Side-chain substitutions in a nanobody against a DUF4159 domain-containing protein

A surface that mixes aromatic and aliphatic side chains with amides and charges poses a double problem: a binder must cover the nonpolar groups closely while leaving the polar ones either paired or in water. Such a site, formed by helices and adjoining loops of a DUF4159 domain-containing protein from an Acidobacteriota bacterium, was examined with a ranked series of nanobody variants. All structures were computed rather than measured, as was every judgement that a substitution strengthened, weakened or preserved binding.

The target sequence was: MKSSRVSLLLLFFLAVLPAYSQRQRQPRLPGYWNENADQVVREFTFARLIYPSWGWRESWTTDYPKADHQFLQGLRGWVQSLLAISGQPVAVSMHDPKVYDYPFIYCVEPGGMELNDNDAAAMREYLLRGGFLMLDDFWGEREWQNVQIQMKKIFPEYTIQELPLTHPLFHCYFDIDEVVQVPNVGNWVYSHQTSEKGGYVPHYEAVVADDGRVLVLIARNTDNGDAWEWIDEPQYALKFGLAAYRLGMNAIVYSMTH

The starting nanobody sequence was: EVQLVESGGGLVKPGGSLRLSCAASGFTGGFFMSAWFRQAPGKEREFVSAIFINGFTLYVDSVKGRFTISRDNAKNSLYLQMNSLRAEDTAVYYCAALSLRGDLEGEFEYWGQGTLVTVSS

Modelled complex:
Amino acid sequence: MKSSRVSLLLLFFLAVLPAYSQRQRQPRLPGYWNENADQVVREFTFARLIYPSWGWRESWTTDYPKADHQFLQGLRGWVQSLLAISGQPVAVSMHDPKVYDYPFIYCVEPGGMELNDNDAAAMREYLLRGGFLMLDDFWGEREWQNVQIQMKKIFPEYTIQELPLTHPLFHCYFDIDEVVQVPNVGNWVYSHQTSEKGGYVPHYEAVVADDGRVLVLIARNTDNGDAWEWIDEPQYALKFGLAAYRLGMNAIVYSMTH
Amino acid sequence: EVQLVESGGGLVKPGGSLRLSCAASGFTGGFFMSAWFRQAPGKEREFVSAIFINGFTLYVDSVKGRFTISRDNAKNSLYLQMNSLRAEDTAVYYCAALSLRGDLEGEFEYWGQGTLVTVSS
């Protein structure tokens, strides 16, 4: 009874093969991993996008900063010897020159996003120069239509496409073999519902550049940020935390190696 | 192969303290969740305390304020500081871990063999 099944957990970062990536670039990991020779090490920082939205509410503030802080603390607790991880999340405007310090930016509730021409141009430049954007926590057909409109302002030449689970993003760190609908914690605790606003089917979609690099990862009809925030809620199923952590960590690794 | 090995159990008087350790080998990095369970003779195994990947902790009500879970990720070690021990705390204590690679059902994948804590009256 005491000895149950045993699973072997292997291999950080060892699957990264930068020599073949045609950006002709190695992974941009801070510092050296072998010795403490000297250390001006750029830490990975979790950066949340400040974006304009319709109405009174500033939707970018959803779950800020608790979700960000808790996810970053989990990442620090897990990869402390392989990657320097900042203990403090930040919020950044697409117009702030410091946005270029952050290879990964997180955008929550983009369903009401409203970019003007200058906003779209700033996002386009950031993404084409090596940046990566993750969209999360938007639901249903109306919000999906608006996200498509806003992404088209940024990239008139690209369309959003389903990102198949065979894509390297889903295997660059953890193997992700399932699209998981992560619910709002309240919906799960009070009614065991996973969907909102008619968004019954979760999707992982992307805007992909001509060279195959994922510019924007789109988690439609799913709320990974809530699982980061409420991982320690006893009534919230552990599978949502597992799924959200895997996706977030894969996205970060991908953004830093592509 | 991942192995969890508990230590620090023993005989202690009521009101005393013990510190349990759980060393993980065959794995580098953190677990999604690490926990202590205990099993008194003739009873089912029960949850005691857990620490999540982000550092937050949970305790069963009967040990709150007396027990403290902690970890040292550099040493791949989990700890349980047990203070103000009572006869009811007598049990075999097990550490358990759940990796990020586990089944999405979230069941603990790895278990130690246990360390006995006896609180004699």

Residues were numbered sequentially along each chain, without an antibody numbering scheme. In the starting model, binder F32 and M33 in CDR1, F52 and I53 in CDR2, and L100 and L104 in CDR3 lay on a largely nonpolar surface that included target W78, F174, I231, L238, L242 and Y245. Binder N54 and F56 met more polar ground. Each design was made from the best one so far, termed the template.

Together, G29T, N54H and L100I pushed predicted binding downward. In the template, binder G29 grazed target W78, and binder N54 rested against target Q70 and Q73. Binder L100 contacted target W78, F174 and M249 while its backbone hydrogen-bonded to target R246. The variant could not be placed reliably. Branching near the backbone or the larger histidine ring may have disturbed the fit, but the effects were inseparable.

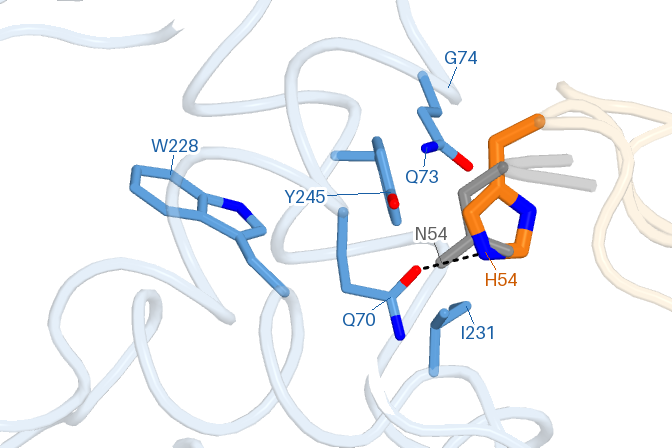
N54H near target Q70 and Q73, with the old side chain in gray, the new one in orange and target residues in blue. In every panel, a dashed line is a polar contact in that particular model; the text counts only contacts that most of the models share.

With G26V, F32R and Y110N installed, the nanobody was predicted to be an inferior binder. Binder G26 and Y110 had made no persistent contact, whereas F32 sat among target I231, G241, L242 and Y245. No dependable pose emerged. Putting a charge in that nonpolar setting was a plausible cause, although F32R was not tested alone.

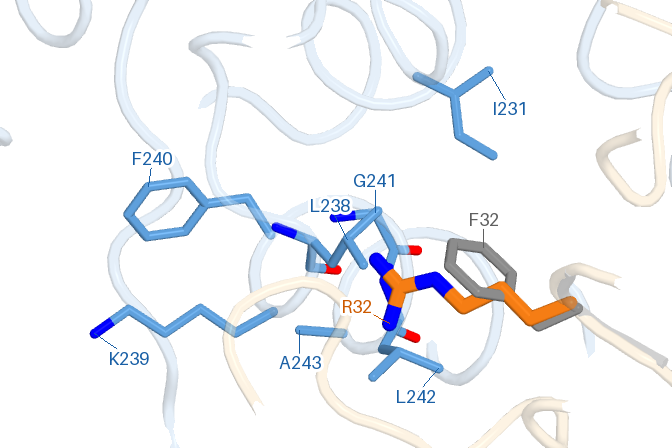
F32R laid onto the template pose, near target I231, L238, G241 and L242.

The modelled complex bearing G30S, F32L and S99T was likely looser than that of the template, and its geometry was uncertain. Binder G30 had only brushed target G77 and W78, as binder S99 had target L242. Leucine may have filled the space of the F32 ring incompletely, or either of the enlarged residues may have strained its loop.

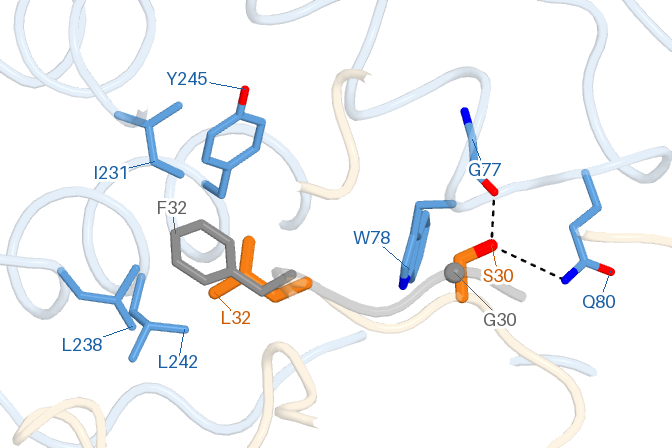
F32L and G30S with target G77, W78, I231, L242 and Y245.

Introducing Y110Q gave essentially no shift in predicted binding. Neither side chain at this CDR3 position engaged the target consistently. The pose moved, bringing binder L98 against target L238 while separating binder N54 from target Q70 and binder L100 from target M249. The tyrosine appeared dispensable, but without a gain the substitution was not kept.

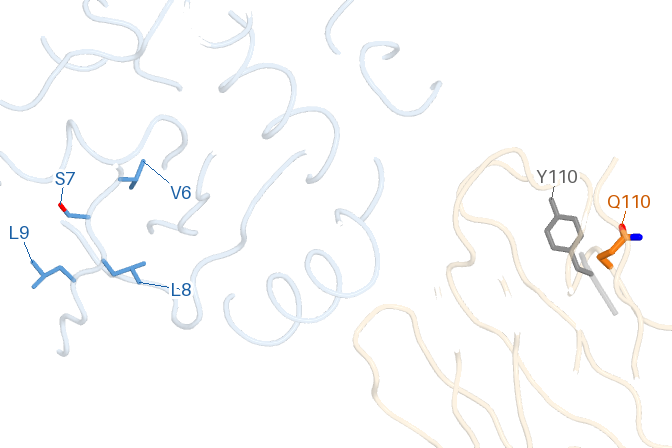
Y110Q with target V6, S7, L8 and L9.

The nanobody with L104V was a weaker predicted hit than the template. Binder L104 had leaned on target A243, and the valine variant found no well-defined placement. Since both residues are nonpolar, the loss suggested a need for the reach of leucine or a poor tolerance of branching beside the backbone.

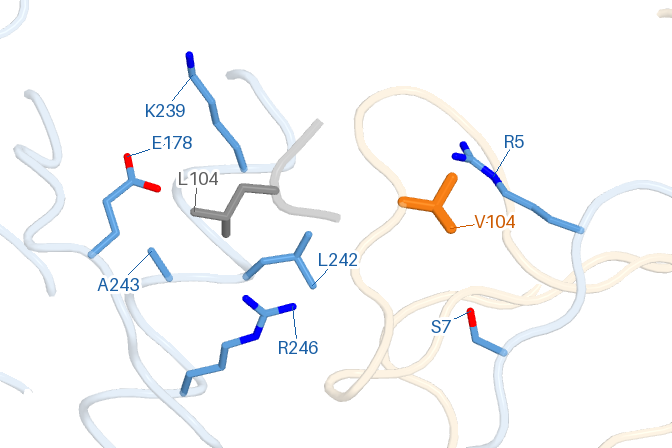
L104V laid onto the template pose, near target K239, L242 and A243.

S99W drove computed binding down. The small CDR3 serine had made only glancing contact with target L242, and no trustworthy pose was obtained with tryptophan. The bulky indole may have distorted the loop that presented the neighbouring binder L100.

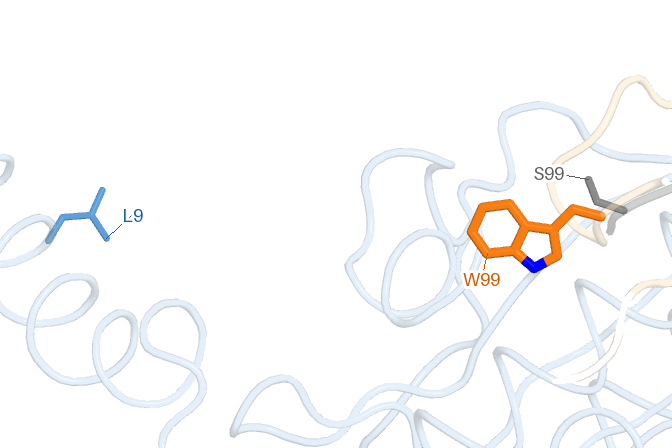
S99W with target L9.

With L100E in place, the design was expected to bind less well, and its orientation on the target was unresolved. Leucine had lain against target W78, F174 and M249, where a carboxylate would probably shed water with little compensation. The nearby positive charge of target R246 apparently did not offset that cost.

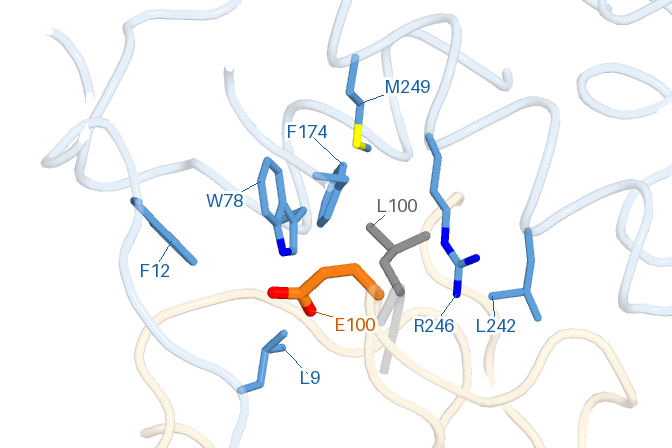
L100E laid onto the template pose, among target W78, F174, R246 and M249.

The complex carrying I53N was predicted to be looser than that of the template. Binder I53 had fitted against target G74, W78 and Y245, while the variant yielded no reliable arrangement. A polar amide was presumably a poor replacement for hydrocarbon beside those aromatic rings.

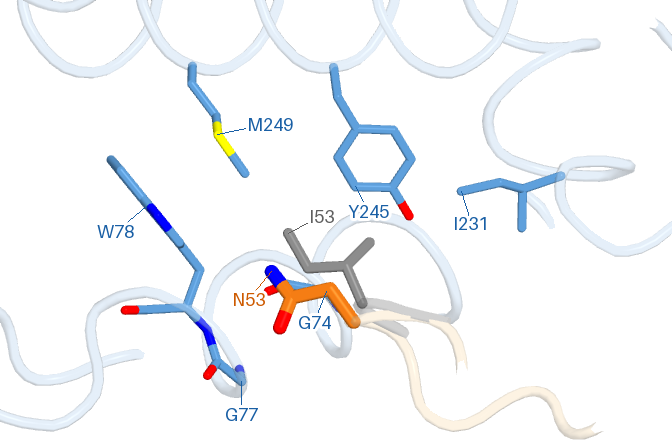
I53N laid onto the template pose, near target G74, W78 and Y245.

Introducing L100M improved predicted binding. Methionine retained the contacts with target W78 and F174 and the backbone hydrogen bond to target R246, but met target Y245 in place of M249. The pose shifted, and binder N54 lost contact with target Q70. A flexible, polarizable side chain may have settled more readily among the rings. This design became the template.

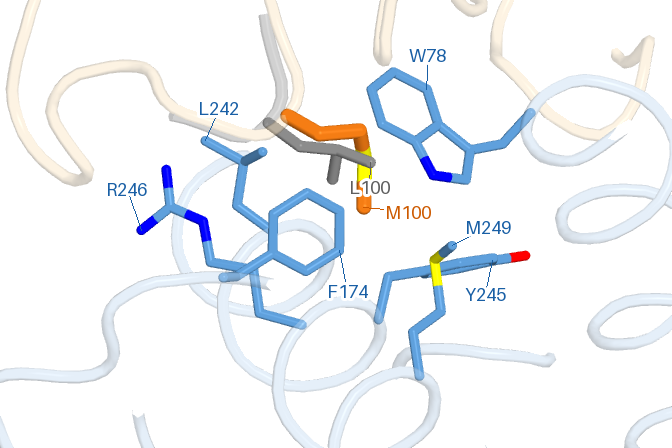
L100M among target W78, F174, Y245 and M249, with the old binder laid onto the new pose.

The design with G30N was a weaker computed hit than the new template. Binder G30 had lightly touched target G77 and W78, and the variant could not be positioned with confidence. In this template, the loop may have relied on the small size or backbone freedom of glycine.

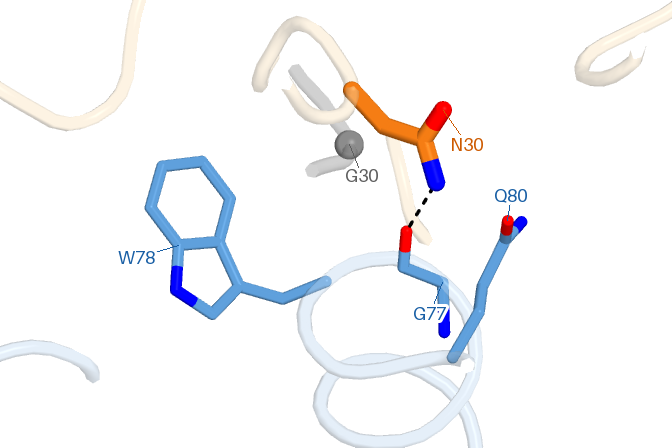
G30N near target G77, W78 and Q80.

G30T pushed modelled binding downward. The light contact of glycine with target G77 and W78 again gave way to an uncertain pose. Threonine branches close to the backbone and may have been difficult to accommodate at this point in CDR1.

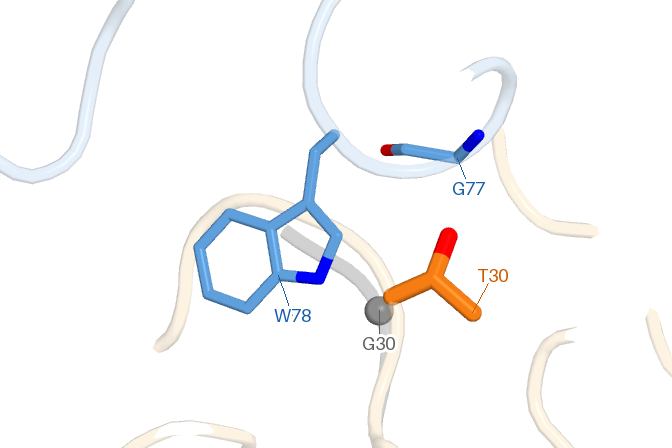
G30T beside target G77 and W78.

With F56R installed, the nanobody was predicted to be a far superior binder. In the template, this CDR2 phenylalanine lay against target Q70 and D232. Arginine preserved both contacts and added a salt bridge to D232, while a shift in pose brought binder framework residue N73 against target Q80. The gain probably reflected giving the carboxylate a complementary charge without sacrificing packing. The template now carried F56R and L100M.

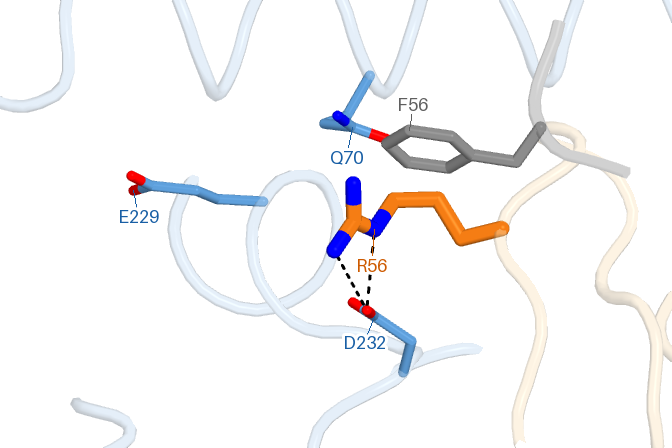
F56R with target Q70, E229 and D232.

The modelled complex bearing G30N, M33V and M100L was likely tighter than that of the template. Where glycine had skimmed target G77, W78 and Q80, binder N30 pressed against G77 and formed a backbone-to-backbone hydrogen bond with it. Binder V33 kept the methionine's contact with target L238. The restored binder L100 retained target F174, Y245 and the bond to R246, and reached target W78, which M100 no longer contacted in this template.

Elsewhere, binder F27 gained target W78 and binder F32 gained target L238, while binder F52, I53 and N73 lost target L238, G77 and Q80, respectively. Binder R56 also approached the like charge of target K66. Because G30N alone had lowered predicted binding and methionine had earlier outranked leucine, these preferences may have depended on the surrounding sequence, or M33V may have outweighed them. No single substitution could be credited, and all three were carried forward.

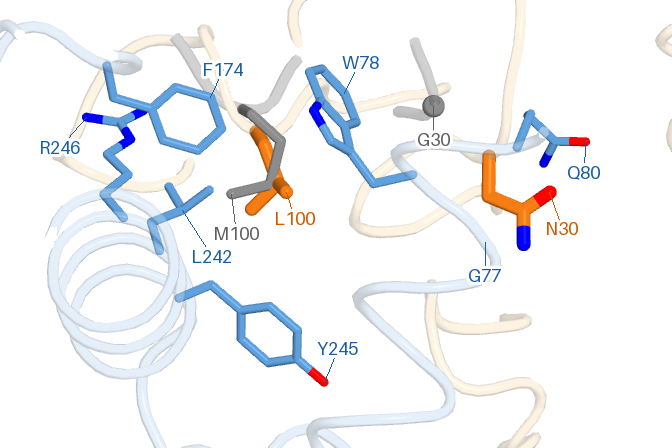
M100L and G30N with target G77, W78, F174, Y245 and R246.

Introducing N30P, F32Y and L100I brought a large decline in predicted binding. Binder P30 touched target W78 but lost the hydrogen bond to target G77, consistent with proline restricting the backbone and lacking an amide hydrogen. Binder Y32 kept the phenylalanine's contacts except target L238, and binder I100 lost target Y245. Binder F27 and R101 also left target W78. New contacts of binder F52 with target L238 and binder L104 with target L242 evidently did not compensate, nor did separation of binder R56 from target K66. The decline could not be assigned to one substitution.

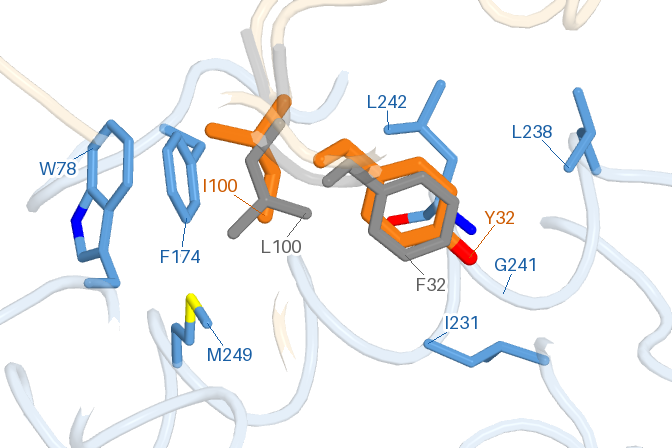
F32Y and L100I with target W78, F174, I231, L238 and L242.

The best design overall differed from the start by G30N, M33V and F56R, and was predicted to bind far better, with a confidently modelled interface.

Its sequence was: EVQLVESGGGLVKPGGSLRLSCAASGFTGNFFVSAWFRQAPGKEREFVSAIFINGRTLYVDSVKGRFTISRDNAKNSLYLQMNSLRAEDTAVYYCAALSLRGDLEGEFEYWGQGTLVTVSS

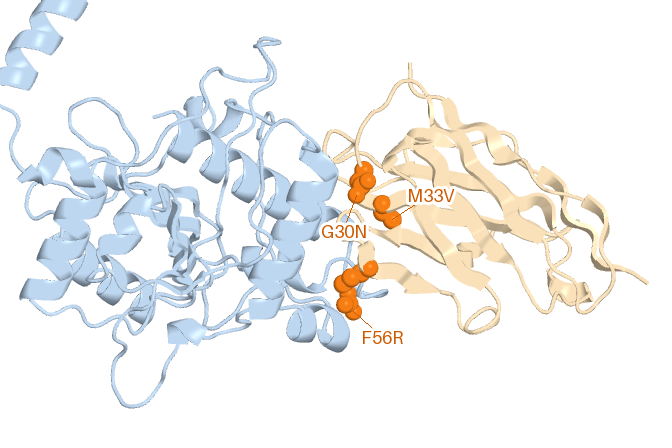
The whole final complex, with the target in pale blue, the binder in pale orange and the side chains changed by G30N, M33V and F56R as orange spheres.

The predictions favored a nonpolar core of binder F32, I53, L100 and L104, covering target W78, F174, I231 and the helical face from L238 to Y245. Methionine also served at position 100, and the backbones of binder residues 100 and 102 bonded to target R246. Around this core they favored complementary charge, most clearly binder R56 against target D232; binder E105 also paired with target K239 in the final model, though it was never varied. Binder position 30 suited glycine, with asparagine succeeding only alongside V33, R56 and L100, while position 110 tolerated glutamine. The predictions argued against polar or charged residues in the core, shortening at 104 and bulk at 99, and, less certainly because these were tested only in combination, against replacing F32 or placing proline at 30 or isoleucine at 100.